Designing a minibinder against a helix-turn-helix protein from Bifidobacterium

Our target was a helix-turn-helix domain-containing protein from Bifidobacterium, and our binder was a 76-residue minibinder.

Target sequence: MSDDLLTPADLAAMLGMSPRTLANWRSTGKGPPYLKIGVEPPEGHQDRRKVRYQRQIAEKWALAHKYQRTVAR

Starting binder sequence: MSKRTLYDYLANFLSNMPNMSVDDVIITLAVIQDSVDDPDVARTLARLIRILRERGSGGLREVKEELRRILRRLAQ

Predicted complex (target, then binder):
């Protein structure tokens, strides 16, 4: 079965941008909806959960946000 | 989309909303709405999008309240 979960690096490559841009988008409430794997940390603690993107959701976001120009060539 | 996955998306979205522009909130709602199987949730998300389009940031409090209500329902 194909893995539908992408790492930030995988999504960055798909969209033609850097993983730093995706990380900045996550910290500023931008970019595709994403999942965090694991239990939410207690208040005041660092959130070290892994970030994953579902391919289909990220693709829908890209179409809606007009970032569909990535890698189409 | 499963109820567990929907819960995780909406919870993360709600926690990030203070940092988001209204336009980014609308796009995120629309993307989630398009992927939701539950018609009651989908209709609620459509209504929230309309509120934001009409009222801009003035609608964000209601959006947050409705998202919390959906989360409570999804949790049981």
């Amino acid at each position: 079965m194909s893995d539908d979960l992408l790492t930030p690096a995988d999504l960055a490559a798909m969209l033609g941008m850097s993983p730093r841009t995706l990380a900045n988008w996550r910290s500023t409430g931008k970019g595709p909806p994403y999942l965090k794997i694991g239990v939410e940390p207690p208040e005041g603690h660092q959130d070290r959960r892994k970030v994953r993107y579902q391919r289909q959701i990220a693709e829908k976001w890209a179409l809606a946000h007009k970032y569909q120009r990535t890698v189409a060539r | 989309m499963s109820k567990r996955t929907l819960y995780d998306y909406l919870a993360n979205f709600l926690s990030n909303m203070p940092n988001m522009s209204v336009d980014d909130v609308i796009i995120t709602l629309a993307v989630i709405q398009d992927s939701v199987d539950d018609p009651d949730v989908a209709r609620t998300l459509a209504r929230l999008i309309r509120i934001l389009r009409e009222r801009g940031s003035g609608g964000l409090r209601e959006v947050k309240e409705e998202l919390r209500r959906i989360l409570r329902r999804l949790a049981q």

Everything I'll describe, structures and binding changes alike, was computed with a structure prediction model; none of it was measured in the lab.

1. We began on the binder's second helix with V31I. Compared with the starting design, this edit was predicted to preserve affinity for the target. V31 had sat against the target's P33, K60 and W61. I31 kept K60 and W61 but exchanged P33 for I57. My inference is that one greasy side chain simply stood in for another of similar size. The starting design stayed the best design so far.

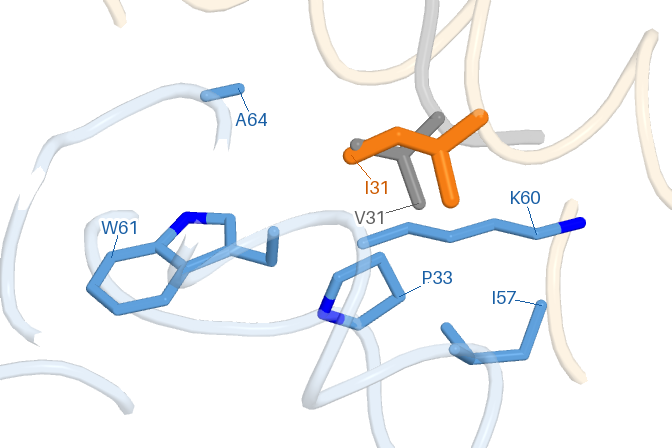
V31I, with the old side chain in gray, the new one in orange, and target residues P33, I57, K60, W61 and A64 in blue. In every panel, a dashed line is a polar contact in that particular model; a bond that most other predictions lack is treated as absent in the text.

2. Next came the first helix, and the change was N16Q. The predicted effect on the binder's hold on the target: neither tighter nor looser. N16 had hydrogen-bonded to the target's Y34. Q16 made only light contact with R26, G29 and Y34. The longer side chain kept the polar character but lost the bond, which suggests that this bond counted for little. The edit was not carried forward.

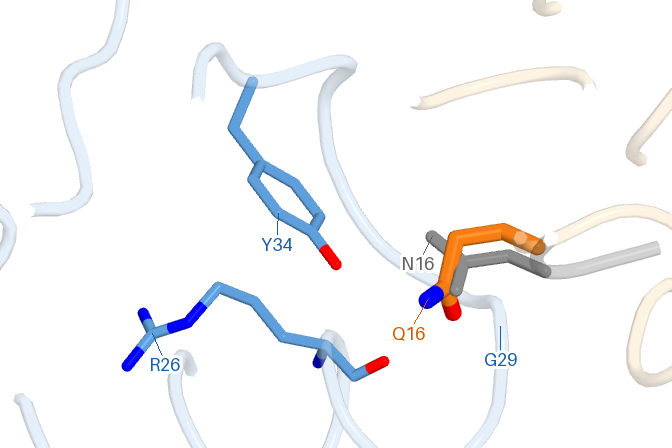
N16Q, shown with target residues R26, G29 and Y34.

3. The same position was then given a shorter side chain, N16S. Predicted binding after this edit was on par with that of the best design so far, still the starting one. S16 also lost the hydrogen bond to the target's Y34, and only grazed Y34 and G29. Serine is small and polar, so its reach was probably too short, again at no visible cost. N16 stayed.

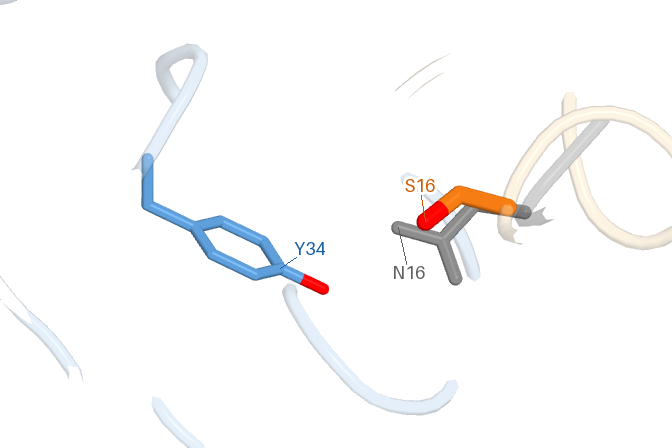
N16S, shown with target residue Y34.

4. This variant paired two edits on the second helix, I27P + D34E. With both in place, the complex was predicted to form less readily. Before, I27 had rested on the target's H65, while D34 had packed against K60 and formed a salt bridge with it. Afterwards, neither new side chain could be placed with confidence. Proline tends to disrupt helices, so it is a natural suspect, but the edits were never separated. Neither was kept.

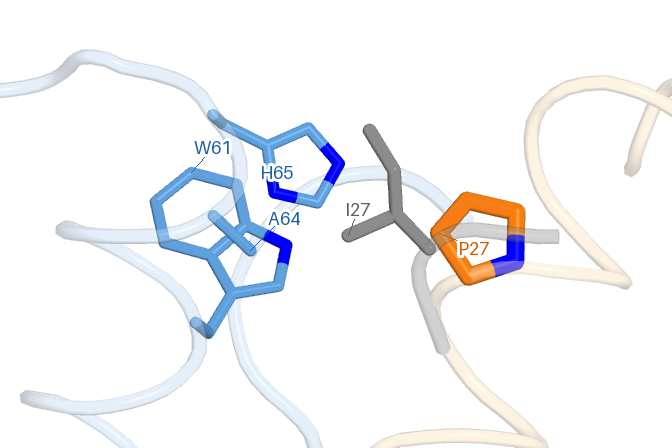
I27P, shown with target residues W61, A64 and H65.

5. We stayed on the second helix for T28W. Compared with the best design so far, it was predicted to enhance affinity for the target. T28 had only brushed the target's P33. W28 lay against P32, P33 and Y34, and its side chain hydrogen-bonded to the backbone of G31. Nearby, the binder's I32 picked up P33, while N19 let go of T28. A large aromatic surface plausibly suits this patch of prolines and tyrosine. W28 was carried forward.

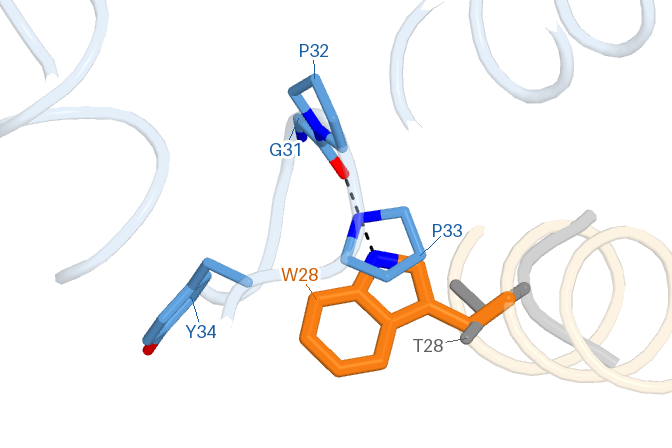
T28W, shown with target residues G31, P32, P33 and Y34.

6. Back on the first helix, the change was Y9T + N12K. The predicted effect on the binder's hold on the target: much looser. Y9 had packed against the target's P33, Y34, L35, Q54 and I57 and hydrogen-bonded to Q54. N12 had hydrogen-bonded to the backbone of Y34. Neither replacement settled into a position the model trusted. Threonine cannot offer tyrosine's aromatic surface, which may be part of the story, but this variant can't divide the blame. Both edits were dropped.

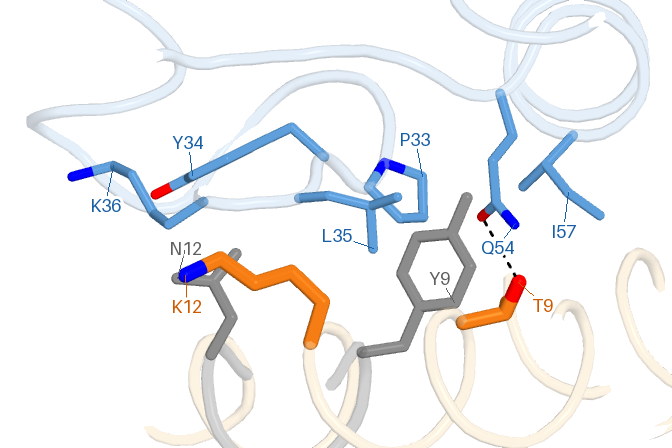
Y9T + N12K, shown with target residues P33, Y34, L35, K36, Q54 and I57.

7. Then came S35L, late in the second helix. Predicted binding after this edit was worse than that of the best design so far. S35 had hydrogen-bonded to the target's K60. L35 of the binder gave that up and packed on Q56, I57 and K60 instead. The binder's I27 gained W61, while I32 lost P33. So there was more greasy contact, yet a weaker prediction. The added bulk may have disturbed its neighbors. S35 was retained.

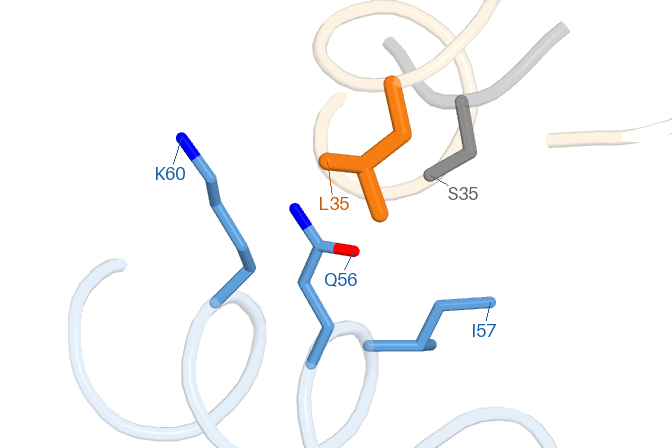
S35L, shown with target residues Q56, I57 and K60.

8. We returned to position 31 with a much larger side chain, V31W. With this edit, the complex was predicted to form far less readily. V31 had nestled against the target's P33, K60 and W61, and W31 had no reliable placement there at all. Tryptophan is far bulkier than valine, so a lack of room is the likely reason. V31 remained in the best design so far.

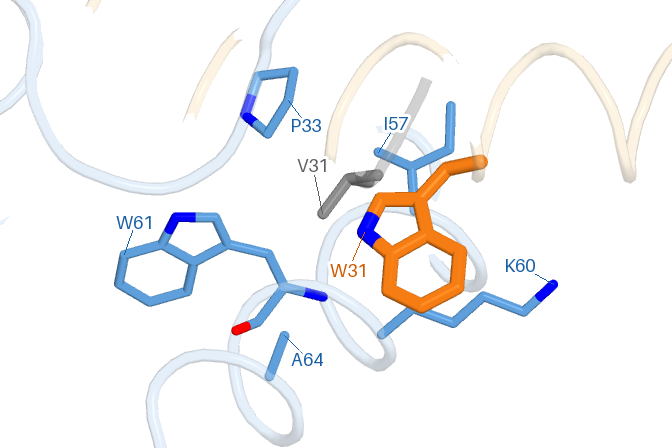
V31W, shown with target residues P33, I57, K60, W61 and A64.

9. Position 31 came up again in V31T + R53N, the second edit lying on the third helix. Together they were predicted to preserve affinity for the target. T31 held on to P33, K60 and W61 and added I57. Position 53 had no steady contact with the target before or after. W28 lost its hydrogen bond to G31 and its packing on P32, with no net penalty predicted. Threonine is close to valine in size, which may be why it was tolerated. Neither edit was adopted.

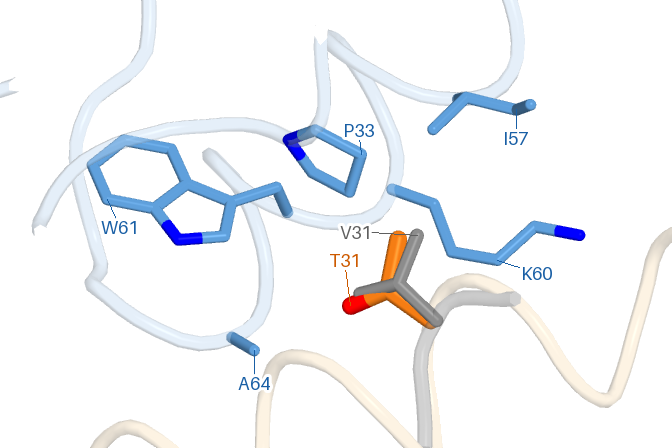
V31T, shown with target residues P33, I57, K60, W61 and A64.

10. Here a single edit went into the first helix, Y9K. The predicted effect on the binder's hold on the target: much looser. Y9 had covered P33, Y34, L35, Q54 and I57 on the target, with a hydrogen bond to Q54. For K9, the model found no dependable position. Lysine is long and charged and has no aromatic ring, so it was probably a poor match for that largely greasy surface. Y9 stayed.

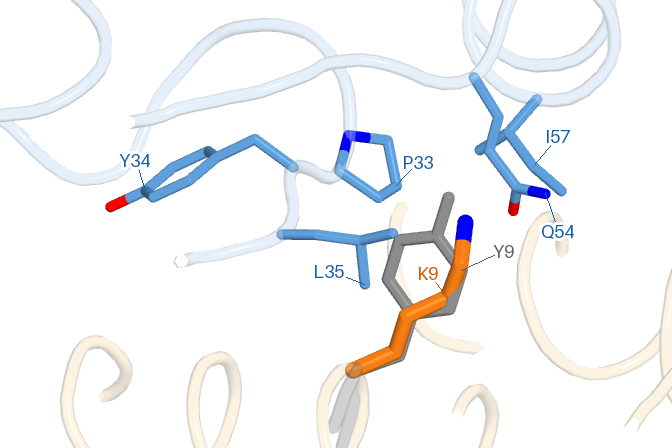
Y9K, laid onto the earlier design's pose, shown with target residues P33, Y34, L35, Q54 and I57.

11. Two edits on the first helix came together next, T5L + N16Q. Predicted binding with both was better than that of the best design so far. The binder's T5 had only skimmed the target's L35 and Q54. Its replacement packed on the target's D3, L5 and L35, as a larger greasy side chain plausibly would. Q16 kept the hydrogen bond to Y34 and now packed on it too. N16Q alone had made no difference in the starting design, which hints at T5L without proving it. Both were carried forward.

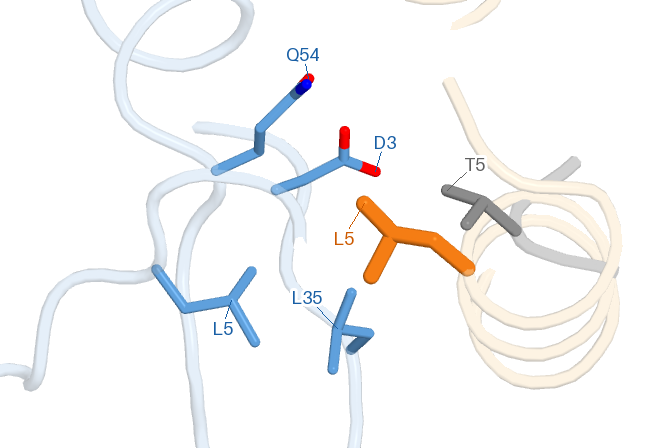
T5L, shown with target residues D3, L5, L35 and Q54.

12. At the end of the first helix, we looked at N19K. With this edit, the complex was predicted to form more readily. N19 had made slight contact with the target's T28 and G29. K19 packed on S27, T28 and G29, and its side chain hydrogen-bonded to the backbone of R26 and S27. Lysine's extra length probably let it reach them. K19 joined the best design so far.

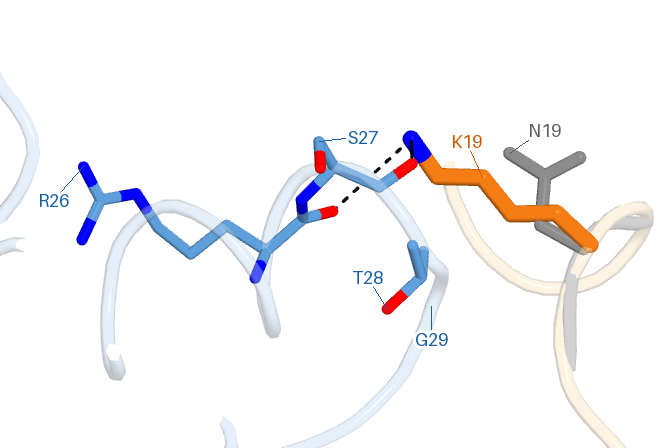
N19K, shown with target residues R26, S27, T28 and G29.

13. The same position then received the opposite charge, K19E. Compared with the best design so far, this was predicted to reduce affinity for the target sharply. E19 lost the hydrogen bonds to the backbone of R26 and S27 and only touched T28 and G29 in passing. Farther off, the binder's L5 came away from the target's L5. The lost contacts fit the direction. Simple charge attraction does not, since the target's R26 is positive. K19 was kept.

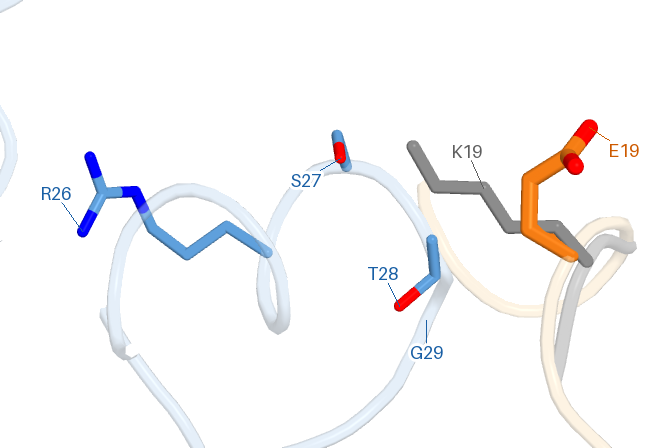
K19E, shown with target residues R26, S27, T28 and G29.

14. This variant carried four edits, L5I + K19Q + W28Y + V31W. The predicted effect on the binder's hold on the target: much looser. Before, L5 had met the target's L5, K19 had held the backbone of R26 and S27, W28 had covered P32, P33 and Y34, and V31 had packed on P33, K60 and W61. None of the four new side chains was placed with confidence. V31W had done similar harm alone, so its bulk is one likely contributor. The other three can't be judged from this. All four were set aside.

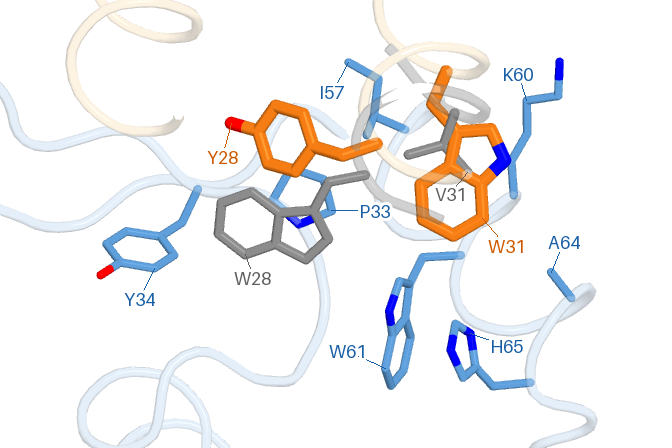
W28Y + V31W, shown with target residues P33, Y34, I57, K60, W61, A64 and H65.

15. We went back to position 35, this time with a smaller side chain, S35A. Predicted binding after this edit was on par with that of the best design so far. A35 lost the hydrogen bond to the target's K60 but still packed on I57, and the binder's V31 reached I57 as well. The bond was apparently dispensable, and alanine's small size seemed to fit. S35 stayed in place.

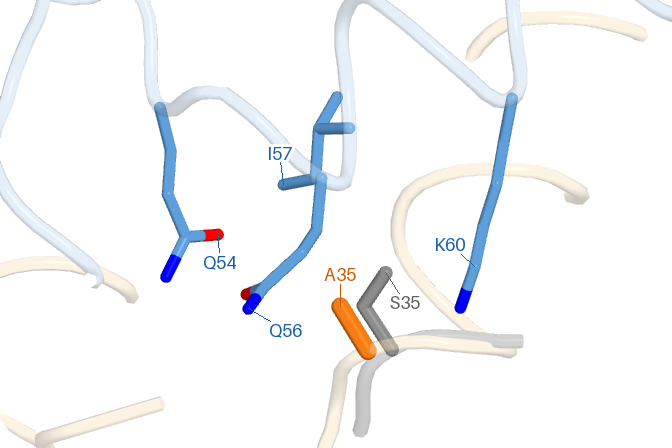
S35A, shown with target residues Q54, Q56, I57 and K60.

16. Another four edits went in together, L5V + D8A + Y9F + I32F. With all of them, the complex was predicted to form more readily. V5 let go of the target's L5 and only lightly touched L35. A8 stayed on L35, as D8 had. F9 lost the hydrogen bond to the backbone of Q54 but kept all of Y9's packing. F32 packed on P33 and I57, where I32 had just grazed I57. A larger aromatic side chain at 32 may have helped, though no variant isolated it. All four were carried forward.

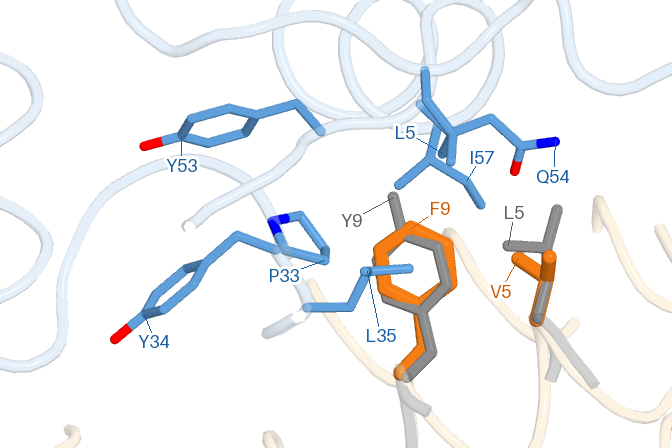
Y9F + L5V, shown with target residues L5, P33, Y34, L35, Y53, Q54 and I57.

That last variant was the best design overall, with predicted binding far better than the starting design's.

Final binder sequence: MSKRVLYAFLANFLSQMPKMSVDDVIIWLAVFQDSVDDPDVARTLARLIRILRERGSGGLREVKEELRRILRRLAQ

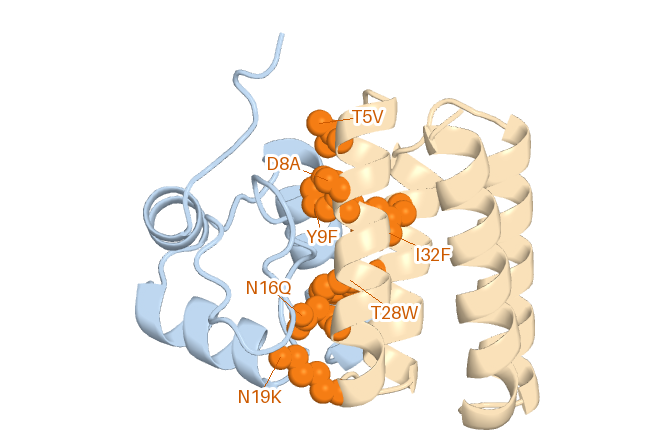
The whole final complex, with the target in pale blue, the binder in pale orange, and the side chains that differ from the start as orange spheres.

So what does this target want from a binder, as far as the predictions go? They favor an aromatic side chain at position 9, lying across P33, Y34, L35, Q54 and I57. Lysine failed there alone, and phenylalanine was accepted within a winning group. They favor tryptophan at 28, against P32, P33 and Y34, and lysine at 19, reaching the backbone of R26 and S27; glutamate there is one to avoid. Position 31 wants a side chain of modest size beside K60 and W61: valine, isoleucine and threonine all served, but tryptophan did not. Position 35 favors something small, serine or alanine, over leucine. Position 16 was forgiving. Phenylalanine at 32 looks promising, but its share of the credit is unknown, as are those of the edits at 5 and 8. N12, against Y34, and D34, paired with K60, are sensible to keep, though neither was tested alone. Proline at 27 is best avoided, with the same caution.